# Antibody recognition of a Burkholderia DUF6900 domain-containing protein

Target, a DUF6900 domain-containing protein from Burkholderia: MTKDEFEALLERIAFEQLGIDTLETRRADSLDFHDCAVWCLRDALIAAFDAGVEHARRPGVLLS

Starting antibody Fv, with heavy (HC) and light (LC) chains each numbered sequentially: VH: QVQLQQSGAELVRPGTSVKVSCKASGYIAYSYSAEWIKQRPGQGLEWIGVIYLGSGKTNYNEKFRVKATLTADKSSSTAYMQLSSLTSDDSAVYFCARRGYNYWGQGTLVTVSA VL: DIVMTQAAPSVPVTPGESVSISCRSSKSIEETAGKYYVFWFLQRPGQSPQVLIYRDSFRRSGVPDRFSGSGSGTAFTLRISRVEAEDVGVYYCMQSDELPNTFGSGTRLEIK

Folding the sequences together gives this model.
């Protein structure tokens, strides 16, 4: 998985689970601070963990 | 599948106020922000503002800052929008949506009859 | 406020063909990693709007890959290939670069 693919995966998880469309700072508090329910956060973390496990199972994958 | 449930249609007189509710249920019942959007026939969509249910913080489109007041009740996962000093220009469908706009309420028709 | 302009109020299409819907902003929209802060929505008759595309080109989960978005500075495009009857509705762009969020006026997709 490339760095760009990894970043895109994280942002997709954040959007689908938390409604957050970027994990990059927008350099503004109103755009960077988000209230999140802990169960949504838990689901986002589980999704990221599951993606990591699935990636590690792929034969011949180069990890960076 | 999770829904945002809005209060029913309102028929009101000019100069009065109305309060629209948006209750989160299911997965998003624990979501902590509600966005409000106005749709008039032929005029498209206008963003009114956002309330963060956890903190109670709001951010308004300046166009609506006097017209709309956003509040929330965390214990019931319900956001509210009050529209004041109603005129015919306020007749519209009003939607609530979660941050990210991936969940929308069904809309509440407000009709201000002269 | 950033004004989002959808110049075409409607676009007729024959089922199976492709169509592009354009949207322009009154100022450059911020981007991160080449992806602009622009959404695309579909509102089918009698329904609430639904997100199709976020961050100018990412599809929401469950949106068919025949929908694609792209953008550059002030010009943004939603492309729909192999149009189906259920794609009928009004398509809106929206910028989320600066508050207030602002929508385009909408483009109605109509079957010829």
């Amino acid at each position: 998985m490339t760095k760009d693919e990894f970043e895109a995966l994280l942002e997709r998880i954040a959007f689908e689970q938390l409604g957050i469309d970027t994990l990059e700072t927008r350099r503004a508090d109103s755009l960077d601070f988000h209230d999140c329910a802990v169960w949504c956060l838990r689901d986002a973390l589980i999704a990221a963990f599951d993606a990591g496990v699935e990636h590690a199972r792929r034969p011949g994958v180069l990890l960076s | 599948q999770v829904q945002l449930q809005q209060s029913g249609a309102e028929l009101v007189r000019p100069g009065t106020s109305v309060k629209v509710s948006c209750k989160a249920s299911g997965y998003i019942a624990y979501s902590y922000s509600a966005e409000w959007i106005k749709q008039r026939p032929g005029q498209g969509l206008e963003w009114i503002g956002v309330i963060y249910l956890g903190s109670g913080k709001t951010n308004y489109n300046e166009k609506f800052r006097v017209k709309a007041t956003l509040t929330a009740d965390k214990s019931s996962s319900t956001a509210y929008m009050q529209l004041s000093s109603l005129t015919s220009d306020d007749s519209a469908v009003y939607f609530c949506a979660r941050r990210g706009y991936n969940y929308w309420g069904q809309g509440t028709l407000v009709t201000v009859s002269a | 406020d950033i004004v989002m302009t959808q110049a075409a109020p409607s676009v007729p299409v024959t089922p199976g063909e492709s169509v592009s819907i354009s949207c322009r902003s009154s100022k450059s929209i911020e981007e991160t990693a080449g992806k602009y802060y622009v959404f695309w929505f579909l509102q089918r008759p009698g329904q609430s709007p639904q997100v199709l595309i976020y961050r100018d080109s990412f599809r929401r989960s469950g949106v068919p890959d025949r929908f694609s978005g792209s953008g550059s500075g002030t010009a943004f495009t939603l492309r729909i290939s192999r149009v189906e009857a259920e794609d009928v509705g009004v398509y809106y762009c929206m910028q989320s670069d600066e508050l207030p969020n602002t929508f385009g006026s909408g483009t109605r997709l109509e079957i010829k």

All structures and binding changes came from computed predictions of each variant's interface, not from measurements.

## Mutant 1

HC arginine 99 to phenylalanine was combined with LC glutamate 30 to aspartate, tyrosine 54 to serine and arginine 59 to asparagine. The mutant ranked lower than the starting design, which remained the reference.

In CDR-H3, HC Arg99 had hydrogen-bonded to the target backbone at Leu18 and Asp35, which a phenyl ring cannot do. LC Glu30 had paired with target Arg26, and LC Tyr54 had rested against target Phe15. The new binding geometry was uncertain.

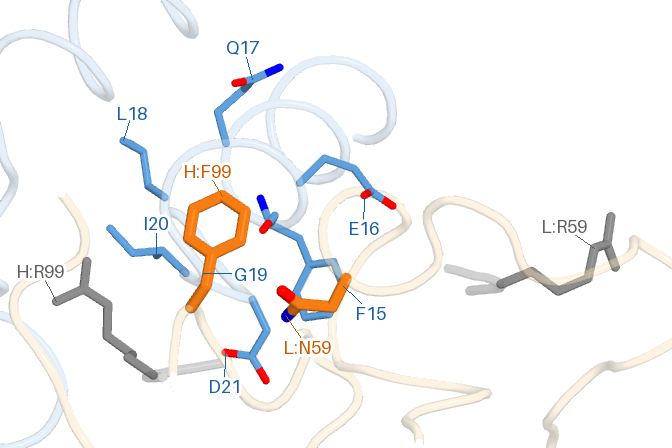
HC arginine 99 to phenylalanine and LC arginine 59 to asparagine are overlaid on the earlier pose near target Phe15 to Asp21, with old side chains gray, new ones orange and target residues blue. Here and below, any dashes link polar atoms that lie close in one sampled model; the discussion ignores those that don't recur across predictions.

## Mutant 2

HC glycine 54 to arginine, arginine 99 to leucine and glycine 100 to lysine, with LC threonine 32 to glutamate, strengthened the modelled interaction. This became the reference.

HC Leu99 exchanged arginine's hydrogen bonds for packing against target Leu18 and Gly19. HC Lys100 lay along target Phe15, Gly19 and Asp21, where glycine had offered little. LC Glu32 gained a salt bridge to target Arg27, while HC Arg54 only grazed target Asp35. Fuller packing and charge pairing probably outweighed the lost hydrogen bonds.

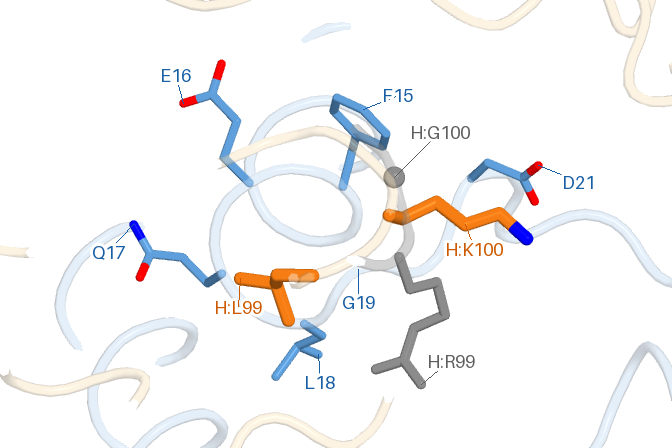
HC arginine 99 to leucine and glycine 100 to lysine appear near target Phe15, Leu18, Gly19 and Asp21, with the old binder overlaid on the new pose.

## Mutant 3

With HC tyrosine 30 to phenylalanine and LC tyrosine 37 to leucine, the antibody was predicted to bind worse.

HC Phe30 still met target Trp39. In CDR-L1, LC Leu37 kept contact with target Thr22 and Arg26 and added Asp21. The cost may have arisen elsewhere: LC Glu30 lost its salt bridge to target Arg26, and LC Tyr54 its hydrogen bond to the target Glu11 backbone.

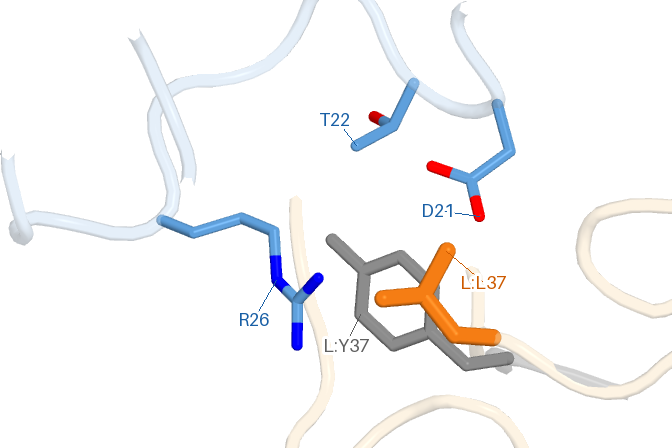
LC tyrosine 37 to leucine is shown beside target Asp21, Thr22 and Arg26.

## Mutant 4

HC asparagine 102 to methionine and LC serine 96 to asparagine were together expected to reduce affinity greatly.

HC Asn102, in CDR-H3, had touched target Phe15 and hydrogen-bonded to its backbone, whereas LC Ser96 had scarcely reached the target. Methionine's lack of an amide was a plausible cause, although no reliable pose emerged.

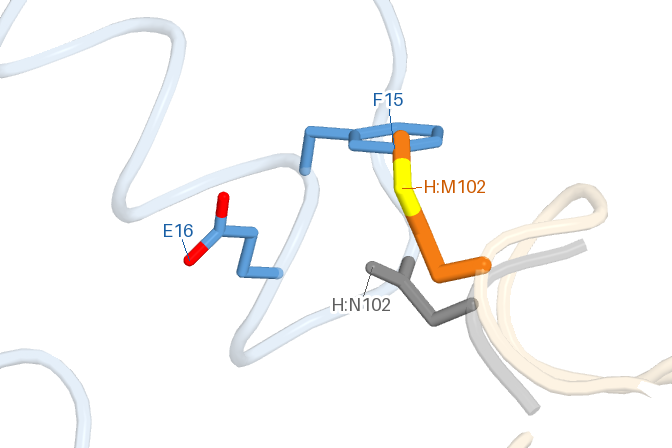
HC asparagine 102 to methionine is overlaid on the earlier pose beside target Phe15 and Glu16.

## Mutant 5

The pairing of HC tyrosine 27 to phenylalanine and leucine 99 to isoleucine ranked lower than the reference.

The first mutation removed the CDR-H1 hydroxyl that had probably bonded to target Gln17. The second moved a branch nearer the backbone, perhaps spoiling the fit against target Leu18 and Gly19. The modelled complex was too uncertain to confirm either effect.

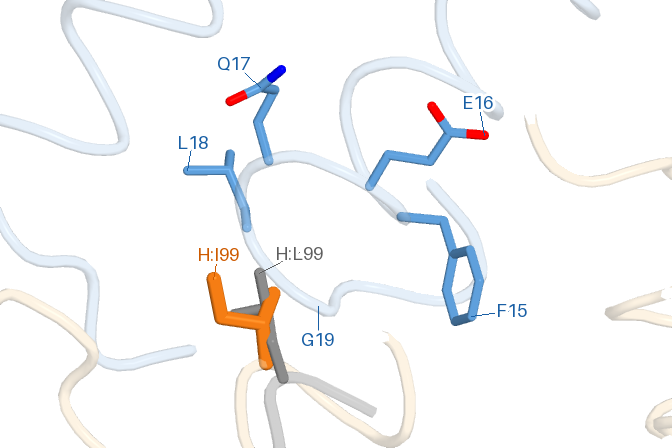
HC leucine 99 to isoleucine is shown with target Phe15 to Gly19.

## Mutant 6

HC asparagine 102 to valine accompanied LC glutamate 30 to aspartate, tyrosine 37 to glutamate and arginine 60 to tyrosine. The modelled interaction became much weaker.

No dependable pose resulted. The amide facing target Phe15 was gone again, as were the LC Tyr37 ring against target Thr22 and Arg26 and the LC Arg60 charge beside target Glu16. LC Glu37 might also have repelled target Asp21.

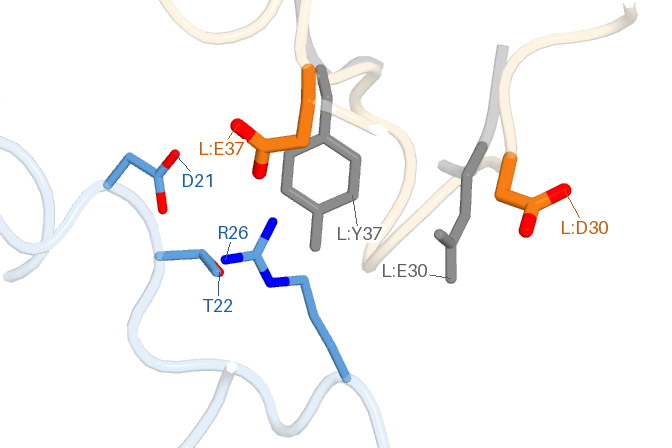
LC tyrosine 37 to glutamate and glutamate 30 to aspartate appear with target Asp21, Thr22 and Arg26.

## Mutant 7

HC tyrosine 30 to glycine and LC alanine 33 to asparagine were expected to enhance affinity, and both entered the reference.

HC Gly30 only skimmed target Trp39, but neighboring HC Tyr27 now packed against it, suggesting that removing one ring made room for another. In CDR-L1, LC Asn33 hydrogen-bonded to target Glu24, where alanine had made no lasting contact.

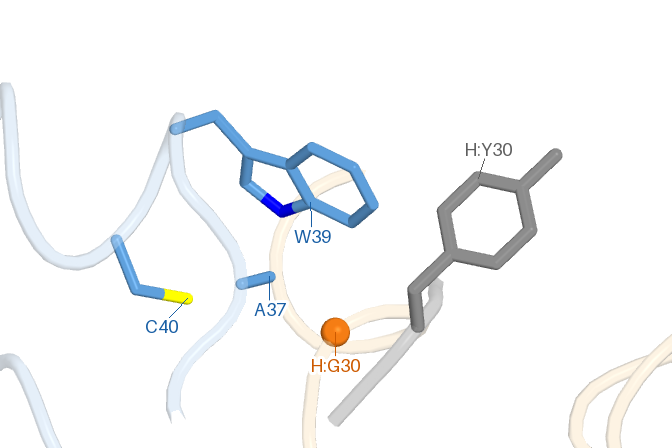
HC tyrosine 30 to glycine is shown near target Ala37, Trp39 and Cys40.

## Mutant 8

This mutant carried HC glycine 30 to arginine, tyrosine 32 to threonine, leucine 99 to methionine and asparagine 102 to leucine. It was predicted to bind far worse.

Bulk returned beside target Trp39, the ring against target Asp35 to Ala37 disappeared, and the amide at target Phe15 was lost. Any of these could have mattered, and the antibody could not be placed reliably.

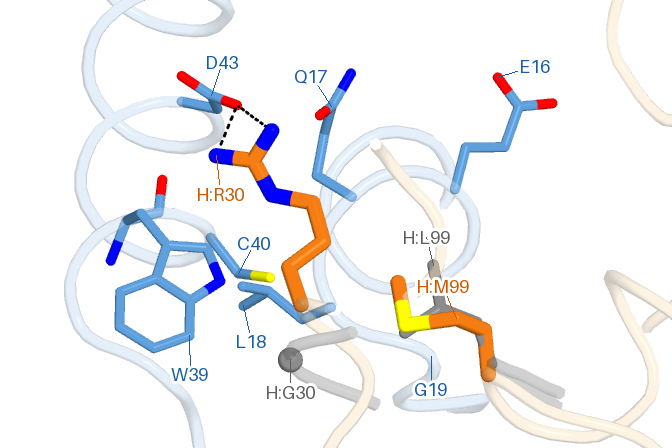
HC leucine 99 to methionine and glycine 30 to arginine appear with target Leu18, Gly19, Trp39 and Cys40.

## Mutant 9

HC tyrosine 32 to phenylalanine joined LC isoleucine 29 to leucine, glutamate 31 to aspartate and asparagine 101 to tyrosine. The mutant ranked higher and became the reference.

In CDR-H1, HC Phe32 retained contact with target Asp35 but not Cys36 or Ala37. The mutated LC positions had no persistent target contacts before or after. LC Glu32 shifted its packing from target Glu24 to Arg27, and LC Glu30 lost its salt bridge. These contacts did not explain the gain.

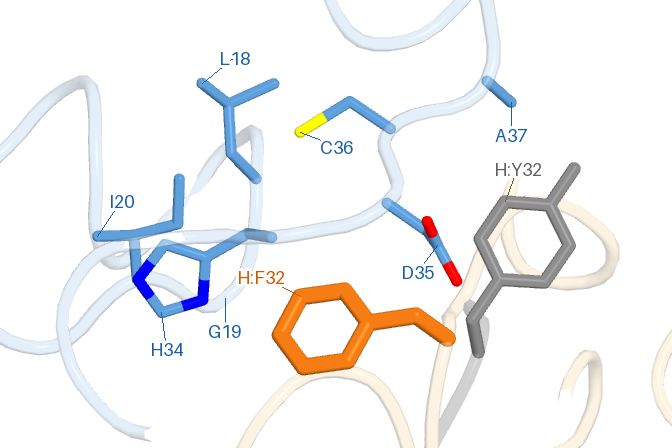
HC tyrosine 32 to phenylalanine is shown near target Gly19 and His34 to Ala37.

## Mutant 10

LC asparagine 33 to tryptophan and phenylalanine 58 to asparagine sharply weakened the modelled interaction.

LC Asn33 had hydrogen-bonded to target Glu24 and the Thr25 backbone, while LC Phe58, in CDR-L2, had covered the target's helical Ala8 and Arg12. The pose was unresolved, but a bulky ring at the polar site and an amide at the packing site may both have been mismatched.

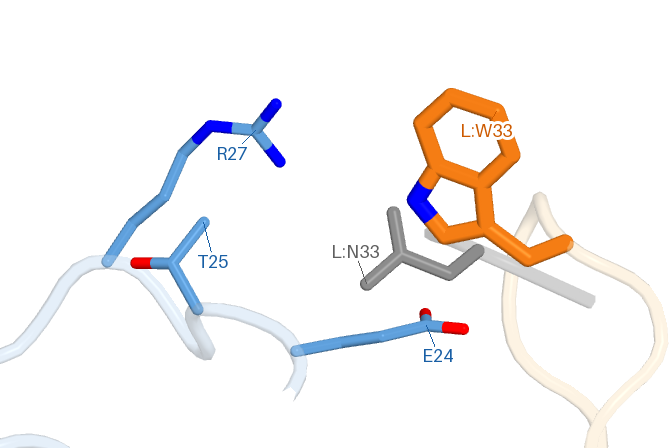
LC asparagine 33 to tryptophan is overlaid on the earlier pose near target Glu24, Thr25 and Arg27.

## Mutant 11

After LC aspartate 56 to alanine and leucine 99 to threonine, the antibody was predicted to bind better and became the reference.

Neither position, in CDR-L2 and CDR-L3 respectively, steadily touched the target before or after. Elsewhere, LC Tyr54 gained a hydrogen bond to target Glu16 and HC Phe32 reached target His34, while some packing on target Phe15 and Asp21 disappeared. The benefit was presumably indirect, perhaps from removing a negative charge opposite an acidic target.

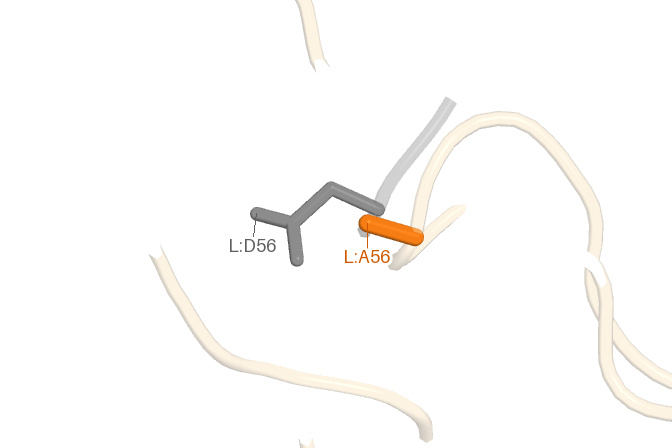
LC aspartate 56 to alanine is shown with no target residue near enough to draw.

## Mutant 12

HC alanine 29 to leucine, lysine 100 to proline and asparagine 102 to leucine came with LC phenylalanine 58 to threonine. The combination ranked far lower.

Proline could not preserve the salt bridge that HC Lys100 had made with target Asp21, and might have distorted CDR-H3. The HC Asn102 amide and LC Phe58 ring also vanished. No trustworthy arrangement was found.

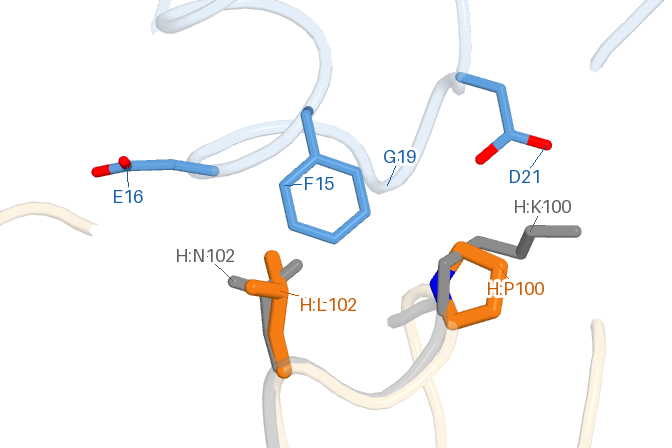
HC asparagine 102 to leucine and lysine 100 to proline are overlaid on the earlier pose near target Phe15, Gly19 and Asp21.

## Mutant 13

HC phenylalanine 32 to threonine and leucine 99 to tyrosine, plus LC phenylalanine 58 to valine and serine 96 to isoleucine, were expected to reduce affinity substantially.

HC Tyr99 reached target Cys40, HC Thr32 bonded to the target Asp35 backbone, and LC Ile96 engaged target Asp21 and Arg26. However, aromatic packing against target His34, Ala8 and Arg12 was lost, along with the salt bridge from LC Lys35 to target Glu24. The new contacts apparently did not compensate.

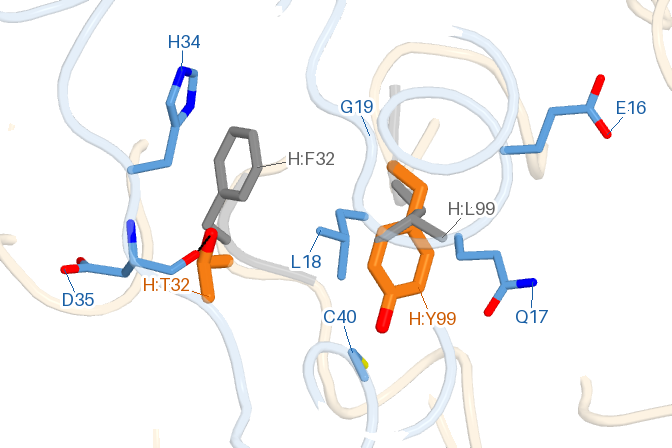
HC leucine 99 to tyrosine and phenylalanine 32 to threonine appear with target Leu18, His34, Asp35 and Cys40.

## Mutant 14

HC glycine 30 to tyrosine, arginine 54 to isoleucine and lysine 100 to serine were combined with LC phenylalanine 39 to tyrosine. The modelled interaction grew far weaker.

Positive charges beside target Asp35 and Asp21 were removed, a ring returned near target Trp39, and a hydroxyl was added near nonpolar target Phe15. Each was a possible liability, though the geometry remained unsettled.

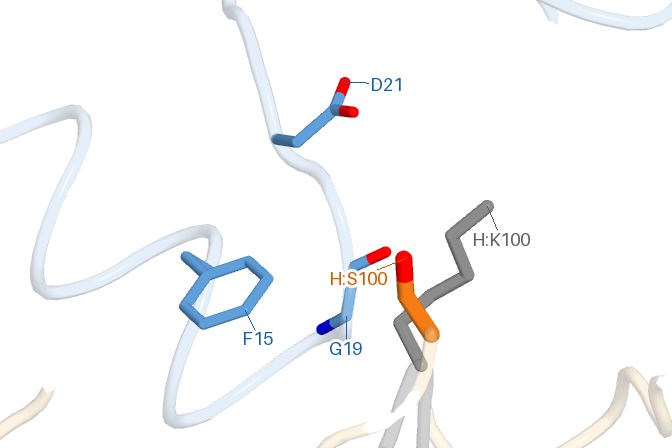
HC lysine 100 to serine is shown beside target Phe15, Gly19 and Asp21.

## Mutant 15

Carrying HC tyrosine 27 to methionine, glycine 30 to phenylalanine and lysine 100 to glycine, with LC phenylalanine 58 to leucine, this mutant was predicted to bind much worse.

HC Tyr27 had hydrogen-bonded to target Gln17 while lying against Trp39, Cys40 and Asp43, a dual role methionine was unlikely to fill. The charge partner of target Asp21 was also removed. Without a reliable pose, the cause stayed open.

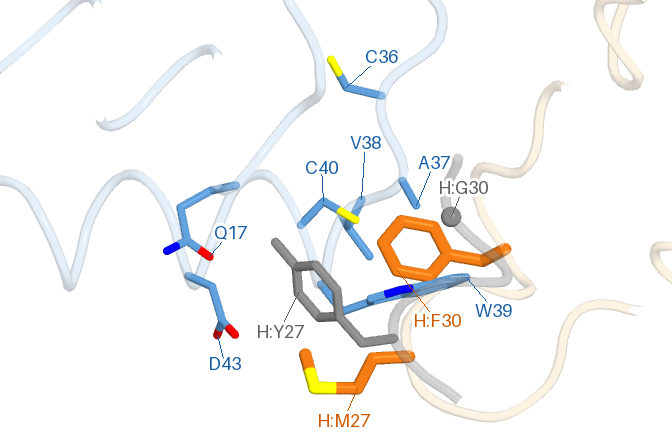
HC tyrosine 27 to methionine and glycine 30 to phenylalanine are overlaid on the earlier pose near target Gln17, Trp39, Cys40 and Asp43.

## Mutant 16

HC asparagine 102 to glycine with LC tyrosine 54 to arginine ranked much lower.

The framework residue LC Tyr54 had spanned target Arg12, Phe15 and Glu16. Arginine removed that ring and perhaps repelled target Arg12, while glycine left no side chain to meet target Phe15. The mutant's placement was uncertain.

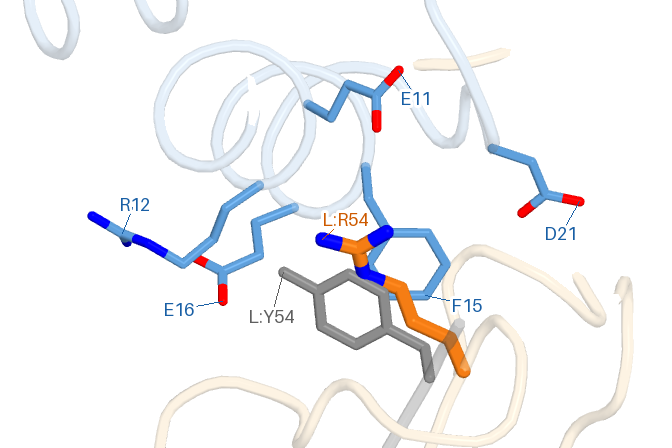
LC tyrosine 54 to arginine is shown among target Glu11, Arg12, Phe15 and Glu16.

## Mutant 17

HC leucine 99 to isoleucine and LC asparagine 33 to leucine were expected to reduce affinity markedly.

Although similar to asparagine in size, leucine could not supply side-chain hydrogen bonds to target Glu24 and Thr25. Isoleucine may again have fitted poorly against target Leu18 and Gly19, but no well-defined complex was obtained.

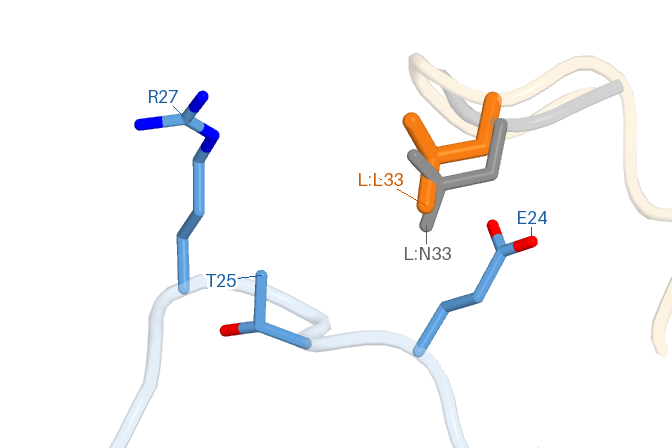
LC asparagine 33 to leucine is shown near target Glu24, Thr25 and Arg27.

## What the predictions favored

Mutant 11 was the best design and ranked far higher than the start. It combined the mutations of mutants 2, 7, 9 and 11.

Final sequence: VH: QVQLQQSGAELVRPGTSVKVSCKASGYIAGSFSAEWIKQRPGQGLEWIGVIYLRSGKTNYNEKFRVKATLTADKSSSTAYMQLSSLTSDDSAVYFCARLKYNYWGQGTLVTVSA VL: DIVMTQAAPSVPVTPGESVSISCRSSKSLEDENGKYYVFWFLQRPGQSPQVLIYRASFRRSGVPDRFSGSGSGTAFTLRISRVEAEDVGVYYCMQSDETPYTFGSGTRLEIK

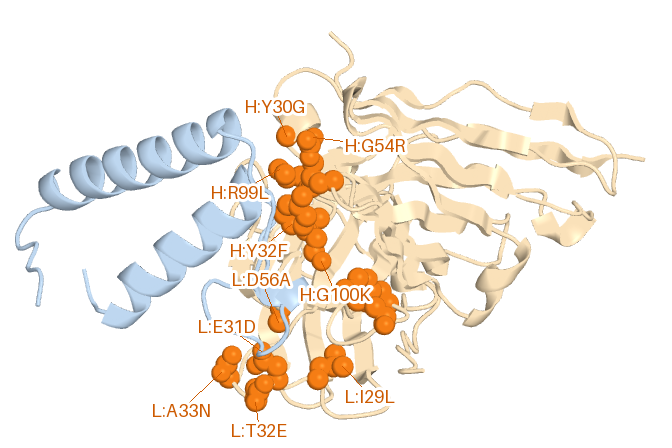
The final complex is shown with the target pale blue, the binder pale orange and side chains that differ from the start as orange spheres.

Because mutations always came in groups, individual preferences were inferences. Along the target's Ala8 to Glu16 stretch, the predictions favored aromatic LC Phe39, Tyr54 and Phe58, with the HC Asn102 amide at the target Phe15 backbone. HC Leu99 suited target Leu18 and Gly19, and HC Phe32 suited target His34 and Asp35. Near target Trp39, the preferred pairing was HC Tyr27 with a small HC Gly30.

Charged target residues were best met by complementary partners: Asp21 by HC Lys100, Glu11 by LC Arg55, Glu16 by LC Arg60, Arg27 by LC Glu32, and Glu24 by LC Lys35 and the LC Asn33 amide.

The predictions disfavored designs that replaced HC Asn102, Lys100 or Leu99, restored bulk at HC position 30, made LC position 33 hydrophobic, or removed the interface rings at HC positions 27 and 32 or LC positions 37, 54 and 58.